Antibody variants against channel catfish beta-2-microglobulin

The target was beta-2-microglobulin, the small partner chain of class I MHC molecules, from the channel catfish Ictalurus punctatus. Its site was a patch of strands and loops bearing aromatic, aliphatic and charged side chains.

Target sequence: KESPPKIQVYSRNPGEFGKENTLICHVSDFHPPDITIDLLKNGEVIPNAEQTDLAFEKGWKFHLTKSVSFTPTSNDKFTCRVRHLKETKNISWEPDM

Starting antibody Fv: VH: QVQLQESGPGLVKPSETLSLTCTVSGFSLSDYYWHWVRQAPGKGLEWLGVIINGKYTIYNTPFTSRLTISVDTSKNQFSLKLSSVTAADTAVYYCARNTDDDGFHWGQGTLVTVSS VL: EIVLTQSPDFQSVTPKEKVTITCRASQSVDDYLHWYQQKPDQSPKLLIKHASTLDSGIPSRFSGSGSGTDFTLTINSLEAEDAATYYCQQIYSSPITFGQGTKLEIK

Predicted complex (target, then binder):
Amino acid sequence: KESPPKIQVYSRNPGEFGKENTLICHVSDFHPPDITIDLLKNGEVIPNAEQTDLAFEKGWKFHLTKSVSFTPTSNDKFTCRVRHLKETKNISWEPDM
Amino acid sequence: QVQLQESGPGLVKPSETLSLTCTVSGFSLSDYYWHWVRQAPGKGLEWLGVIINGKYTIYNTPFTSRLTISVDTSKNQFSLKLSSVTAADTAVYYCARNTDDDGFHWGQGTLVTVSS
Amino acid sequence: EIVLTQSPDFQSVTPKEKVTITCRASQSVDDYLHWYQQKPDQSPKLLIKHASTLDSGIPSRFSGSGSGTDFTLTINSLEAEDAATYYCQQIYSSPITFGQGTKLEIK
């Protein structure tokens, strides 16, 4: 049956400003698999993101991970926008210091 | 009445592409999950992949580089293409359907032999 | 990948006797475990879905039990037409996998 996505946004390395890193959005537990995941810098789609192949676990709940290289600054806002079943969720990246 | 029927050539040469079609009657391809499974002679069942909602595919890992599953909604058919075949790809190929709360309901199967 | 291991691989049985076939999963599949019967030169036929639910039209002598990693298919009074190979299948996670099969013969 329908299941909304769970969304986790994080970086590969500690979120130091000015240092090259990888922005990661892991989207899981959703059904049906029709979904759009975008990684945004200040509301604009970051080009050249990579997305994993579709897979399911735990009885037909799907998961995908989208990632992109980025260099964060204190002035920039990074978000993961997920569109699923006419619902849009925006989750901001919170750098760990 | 048969609801799923596999069709295609029974003989395919090594290195070529195996191409099969499953004709579906009584069901819309957008409503169910549509699978391909194969069984080598004297062997067990091997899941190849699925197309979901007529659109999203998942392939078994050994086949991700060689396998394409697609749909033709105008003919109510879904298809398998397996490239670069060898004798190891000789098998009976089955199409099947399910949902997340039901098991597989199978077509009749079609034997494909890969031989020079 | 979840590996399903069936036991036994082969069993010769007398009609009217009770038969038990087991399927063990390498990790939990909850109840997303199905059983199929396949006769020579035929496609598999669904018997039991979700570990224990009989599919429509399947005789009541067939039953299934189990959850998690250990599952059992039981035929309570074997009939001659039950000679076949039986497969378990998990649909809990991709890739979908099958057990190696259990062949039942009569006598």
């Amino acid at each position: 049956k329908e299941s909304p996505p769970k969304i986790q946004v994080y970086s590969r390395n500690p979120g130091e400003f000015g240092k090259e890193n990888t922005l990661i959005c892991h989207v899981s537990d959703f059904h049906p698999p029709d979904i759009t995941i975008d990684l945004l810098k200040n509301g604009e789609v970051i080009p050249n993101a990579e997305q994993t192949d579709l897979a399911f676990e735990k009885g037909w709940k799907f998961h995908l991970t989208k990632s992109v290289s980025f260099t964060p600054t204190s002035n920039d806002k990074f978000t993961c926008r997920v569109r699923h079943l006419k619902e849009t969720k925006n989750i901001s990246w919170e750098p760990d210091m | 009445q048969v609801q799923l029927q596999e069709s295609g050539p029974g003989l395919v040469k090594p290195s070529e592409t195996l191409s099969l079609t499953c004709t579906v009657s009584g069901f819309s391809l957008s409503d169910y999950y549509w699978h391909w499974v194969r069984q080598a002679p004297g062997k067990g069942l091997e899941w190849l992949g699925v197309i979901i909602n007529g659109k999203y595919t998942i392939y078994n890992t050994p086949f991700t580089s060689r396998l394409t599953i697609s749909v033709d909604t105008s003919k109510n058919q879904f298809s398998l293409k397996l490239s670069s075949v060898t004798a190891a790809d000789t098998a009976v190929y089955y199409c099947a359907r399910n949902t997340d709360d039901d098991g597989f309901h199978w077509g009749q199967g079609t034997l494909v032999t890969v031989s020079s | 990948e979840i590996v399903l291991t069936q036991s036994p691989d082969f069993q010769s049985v007398t009609p009217k006797e009770k038969v038990t076939i087991t399927c063990r999963a390498s990790q939990s599949v909850d109840d997303y475990l199905h059983w199929y019967q396949q006769k020579p030169d035929q496609s598999p036929k669904l018997l039991i879905k979700h570990a224990s639910t009989l599919d429509s039209g399947i005789p009541s002598r067939f039953s299934g039990s189990g959850s998690g990693t250990d599952f059992t298919l039981t035929i309570n009074s074997l009939e001659a037409e039950d000679a076949a190979t039986y497969y378990c299948q998990q649909i809990y996670s991709s890739p979908i996998t099958f057990g190696q099969g259990t062949k039942l013969e009569i006598k």

All structures and outcomes here came from computational prediction, and none was measured. Binder residues are marked HC (heavy chain) or LC (light chain), and unmarked residues belong to the target. Numbering is sequential along each chain.

In the starting model, HC Tyr33, HC Ile52 and HC Tyr56 met the stretch from His31 to Asp34, while HC Ile58 lay against Leu54, Ala55, Phe56 and Phe62. The binder's CDR-L3 loop followed Phe56 through Trp60, with CDR-H3 also reaching Trp60. Each design was made from, and compared with, the best so far, called the incumbent.

LC Val29→Ile, in CDR-L1, ranked level with the start and was not kept. Neither side chain held a steady target contact. Other contacts shifted, including a new hydrogen bond from HC Asp100 to His31, with no net benefit.

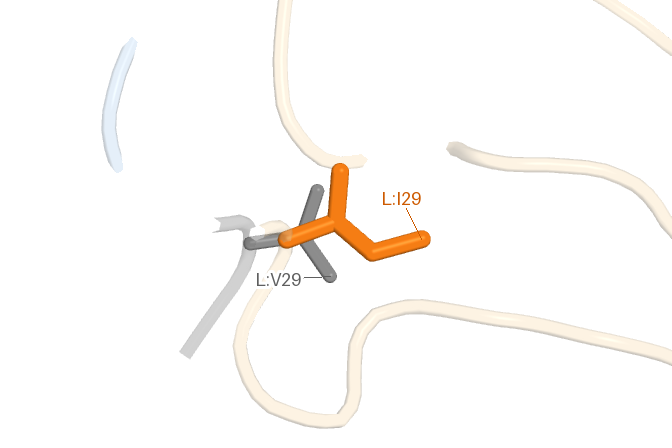
LC Val29→Ile is shown with the old side chain gray and the new one orange; target residues, blue in close-ups, are too distant to appear here. These views use one predicted model apiece and draw its polar contacts as dashes; the text follows the consensus of the predictions, so the two can differ.

HC Asp100→Glu, in CDR-H3, ranked higher and became the incumbent. The aspartate had rested against Trp60, and glutamate kept that contact while hydrogen-bonding to His31. Its extra methylene probably brought the carboxylate within easier reach of the histidine. Since aspartate had made this bond in the previous design without benefit, geometry may have mattered more than the bond's mere presence.

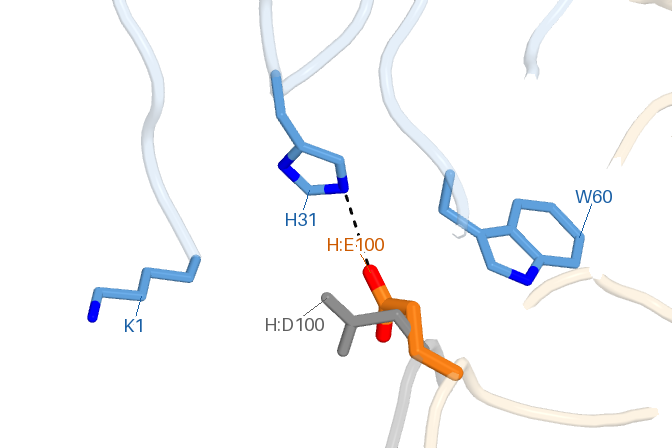
HC Asp100→Glu is shown with target Lys1, His31 and Trp60.

LC Ser94→Val, in CDR-L3, ranked far lower and was discarded. Serine had nestled against Phe56 and hydrogen-bonded to its backbone through both main chain and hydroxyl. With valine, the binder could not be placed reliably, leaving its contacts unknown. Valine is branched and lacks a hydroxyl, so it plausibly removed one bond and crowded the other.

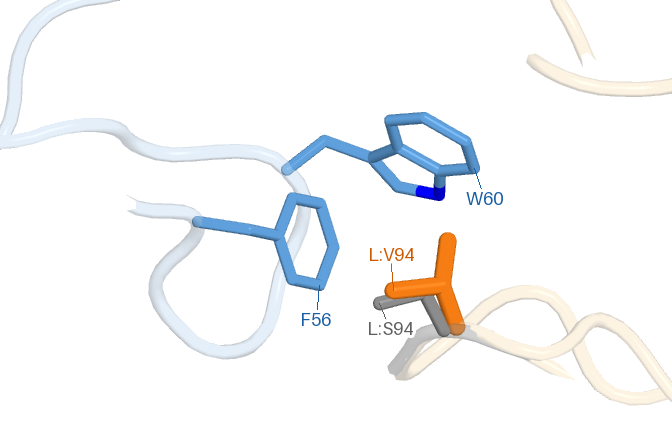
LC Ser94→Val is shown near target Phe56 and Trp60, with the old binder laid onto the new pose.

LC Tyr32→Ile left the ranking about unchanged, and the incumbent stayed. The CDR-L1 tyrosine had covered Gly59 and Trp60, whereas isoleucine only grazed Gly59. HC Glu100 also lost its bond to His31, but gains elsewhere, including a salt bridge from HC Lys55 to Asp34, may have compensated.

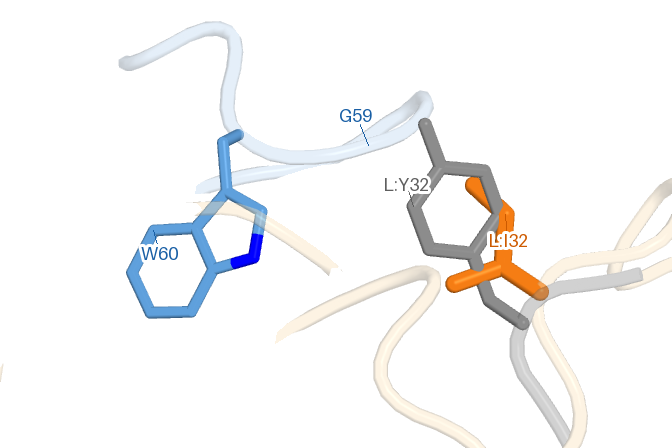
LC Tyr32→Ile is shown beside target Gly59 and Trp60.

With LC Tyr92→Glu, the design ranked alongside the incumbent and was set aside. Both residues leaned on Lys58 and paired with the backbone of Gly59. Glutamate added hydrogen bonds to the Lys58 backbone, although LC Ile91 lost its bond to Trp60. Main-chain pairing needs no particular side chain, which may explain the tolerance.

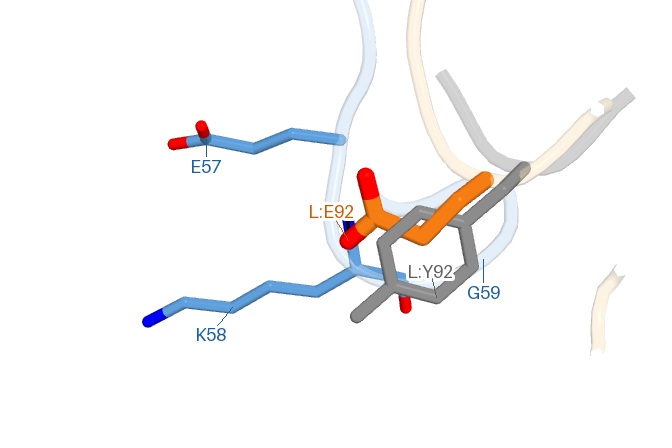
LC Tyr92→Glu is shown with target Glu57, Lys58 and Gly59.

LC Ile91→Thr ranked higher and joined HC Glu100 in the incumbent. The backbone hydrogen bond to Trp60 remained, and threonine now also packed against that residue. A smaller side chain with the same beta-branching may have let the tryptophan settle closer to CDR-L3.

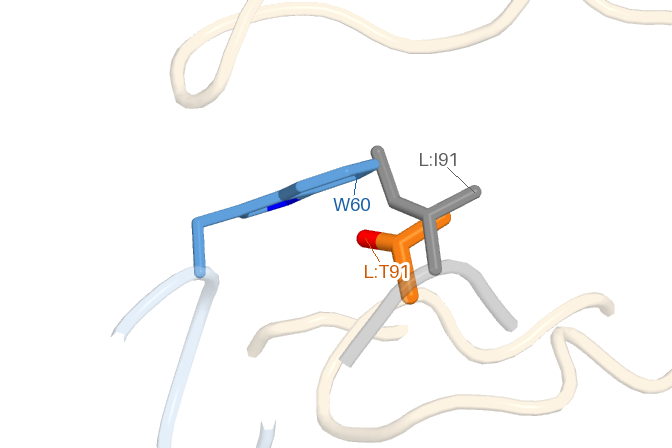
LC Ile91→Thr is shown next to target Trp60.

HC Asp101→Ser produced a design that ranked far lower and was dropped. Aspartate had made no lasting target contact, while serine touched and hydrogen-bonded to Trp60. That tryptophan also gained contact with HC His35, but lost its packing against HC Glu100 and LC Tyr32. The aspartate may therefore have helped shape CDR-H3, with the new bond reflecting a less favorable seat for Trp60.

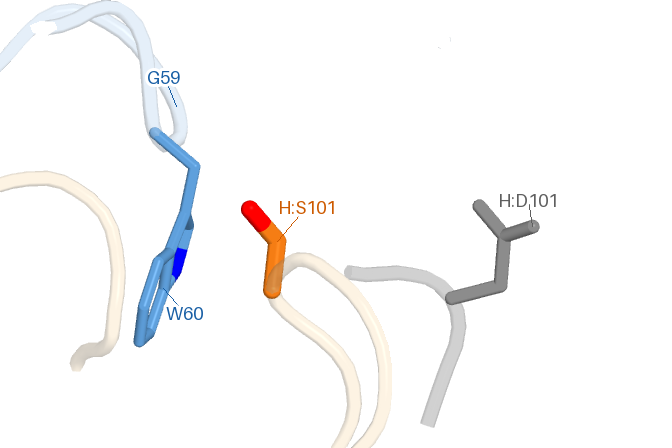
HC Asp101→Ser is shown with target Gly59 and Trp60, with the old binder laid onto the new pose.

LC Tyr92→Asp ranked about the same, so tyrosine stayed. Aspartate preserved the main-chain pairing with Lys58 and Gly59 and added side-chain bonds to their backbones, while CDR-H2 lost contacts at Pro33 and Asp34. As with glutamate, the aromatic ring appeared dispensable.

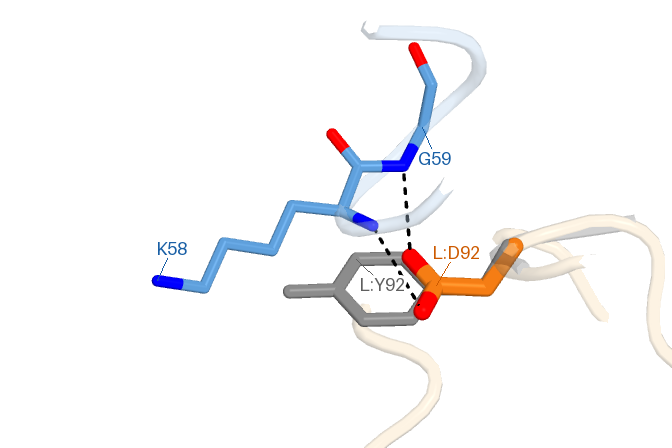
LC Tyr92→Asp is shown beside target Lys58 and Gly59.

LC Tyr32→Phe made no appreciable difference to the rank and was not retained. Phenylalanine covered Gly59 and Trp60 as tyrosine had, suggesting that the hydroxyl contributed little.

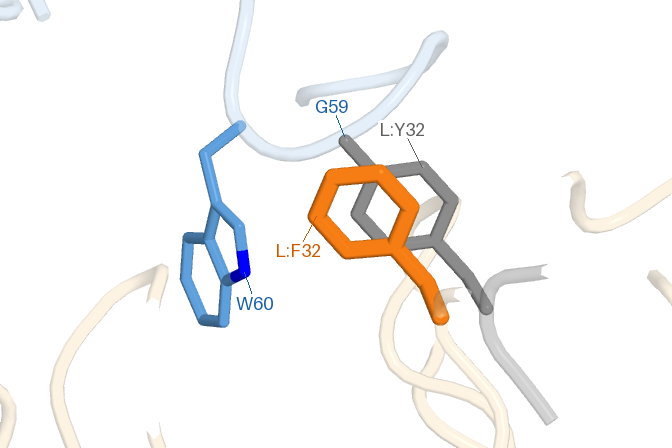
LC Tyr32→Phe is shown with target Gly59 and Trp60.

After LC Asp55→Glu, in CDR-L2, the ranking held steady and the incumbent remained. Neither acid engaged the target consistently, so the added length presumably had nothing to act on.

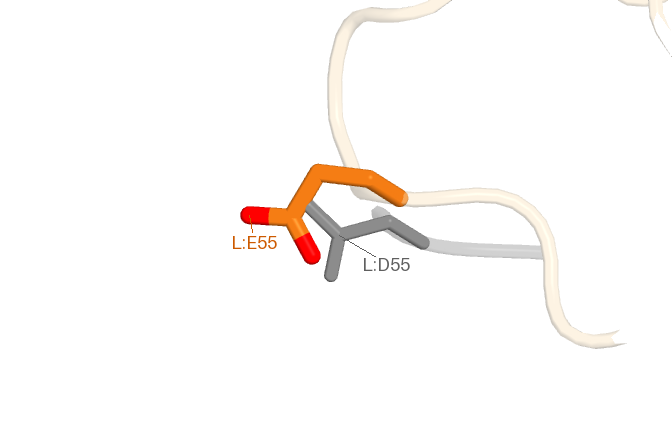
LC Asp55→Glu is shown with no target residue close enough to draw.

HC Asn98→Asp ranked lower and was rejected. Both residues only brushed Trp60, but the surroundings changed. HC Glu100 lost its contacts with His31 and Trp60, and the tryptophan instead met HC His35 and HC Asp101. This resembled the rearrangement after HC Asp101→Ser, and another negative charge may have distorted the already acidic CDR-H3.

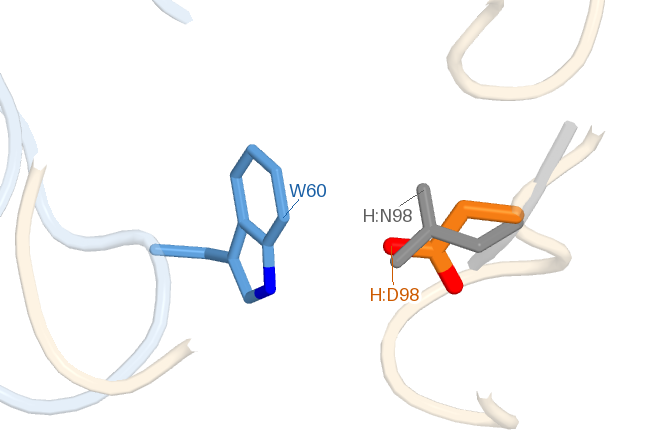
HC Asn98→Asp is shown near target Trp60.

The design carrying HC Ile52→Leu, in CDR-H2, roughly tied with the incumbent and did not replace it. Isoleucine had touched Pro33 and Phe62, whereas leucine kept only Phe62. Either aliphatic shape seemed adequate beside that ring.

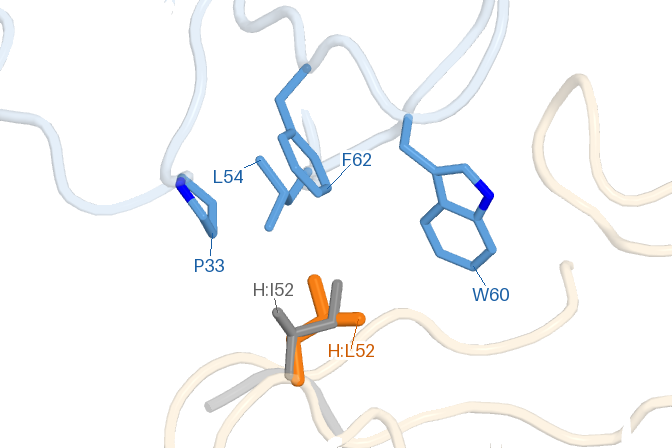
HC Ile52→Leu is shown among target Pro33, Leu54, Trp60 and Phe62.

LC Ser93→Trp lowered the rank and was not carried forward. Serine had lain against Glu57, and the larger side chain reached Lys58 as well. However, LC Thr91 lost its packing on Trp60, HC Glu100 its bond to His31, and HC Ile52 its contact with Pro33. The bulk may have shifted the binder, costing more than the added contact returned.

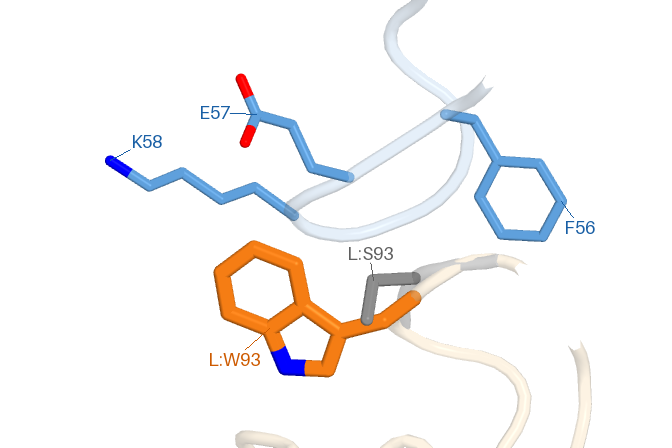
LC Ser93→Trp is shown with target Phe56, Glu57 and Lys58.

HC Tyr56→Pro ranked on a par with the incumbent, which stood. Tyrosine had contacted Pro33 and Asp34 and hydrogen-bonded to the latter, while proline made no steady contact. Neighbors may have made up the loss, as HC Thr57 reached Pro33 and Leu54, and HC Ile52 reached Trp60.

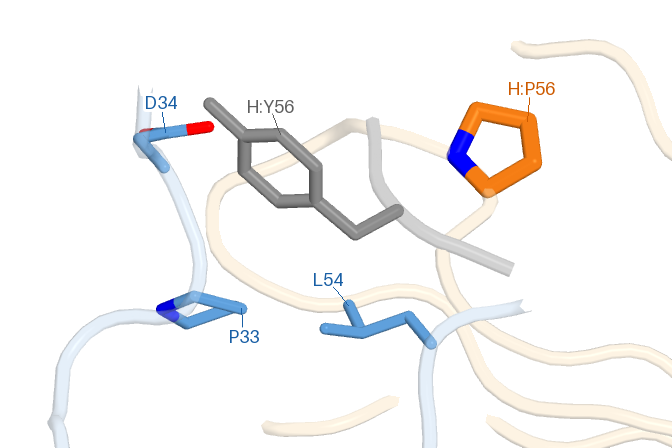
HC Tyr56→Pro is shown with target Pro33, Asp34 and Leu54.

HC Asn53→Tyr ranked higher and became the incumbent. Asparagine had scarcely reached Pro32, whereas tyrosine lay against Pro33 and hydrogen-bonded to His31. In exchange, HC Tyr33 lost its bond to His31 and HC Ile52 its contact with Pro33. Aromatic rings pack well against proline, so one tyrosine may have filled both roles more effectively.

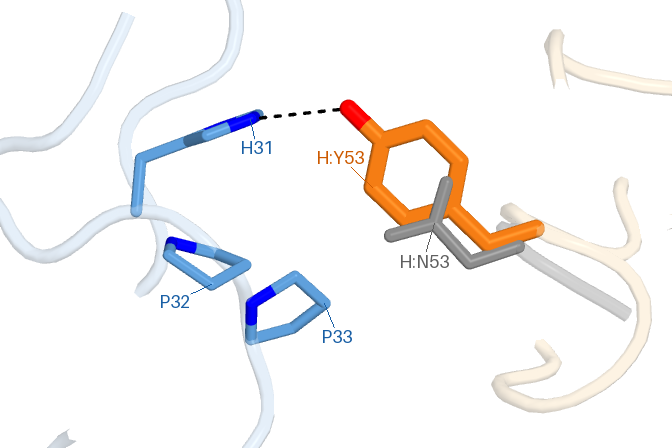
HC Asn53→Tyr is shown with target His31, Pro32 and Pro33.

The best design overall combined HC Asp100→Glu, LC Ile91→Thr and HC Asn53→Tyr. It ranked far higher than the start, and its interface was predicted with confidence.

Final sequence: VH: QVQLQESGPGLVKPSETLSLTCTVSGFSLSDYYWHWVRQAPGKGLEWLGVIIYGKYTIYNTPFTSRLTISVDTSKNQFSLKLSSVTAADTAVYYCARNTEDDGFHWGQGTLVTVSS VL: EIVLTQSPDFQSVTPKEKVTITCRASQSVDDYLHWYQQKPDQSPKLLIKHASTLDSGIPSRFSGSGSGTDFTLTINSLEAEDAATYYCQQTYSSPITFGQGTKLEIK

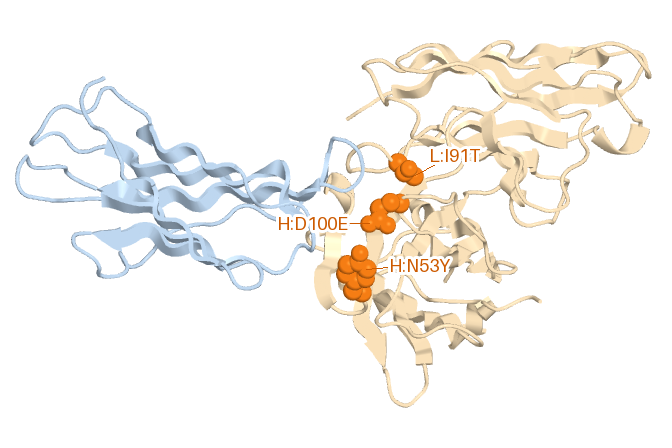
The whole final complex is shown with the target pale blue, the binder pale orange and the side chains that differ from the start as orange spheres.

Taken together, the predictions favored a binder that enclosed Trp60 while reaching His31 and Pro33. They preferred a small threonine at LC 91, the longer acid at HC 100 and tyrosine at HC 53. HC Tyr33, HC Ile58 and LC Ile96 supplied further packing around the target's aromatic residues, though none was varied. Along Phe56 to Gly59, the models favored backbone pairing by CDR-L3, with small serines at LC 93 and LC 94.

The substitutions tried at LC 32, LC 92, HC 52 and HC 56 were tolerated, as were conservative changes away from the interface. The predictions disfavored valine at LC 94, tryptophan's bulk at LC 93, an added charge at HC 98 and serine in place of HC Asp101. Extra contacts alone did not improve predicted binding, and the favored designs preserved the existing packing around Trp60.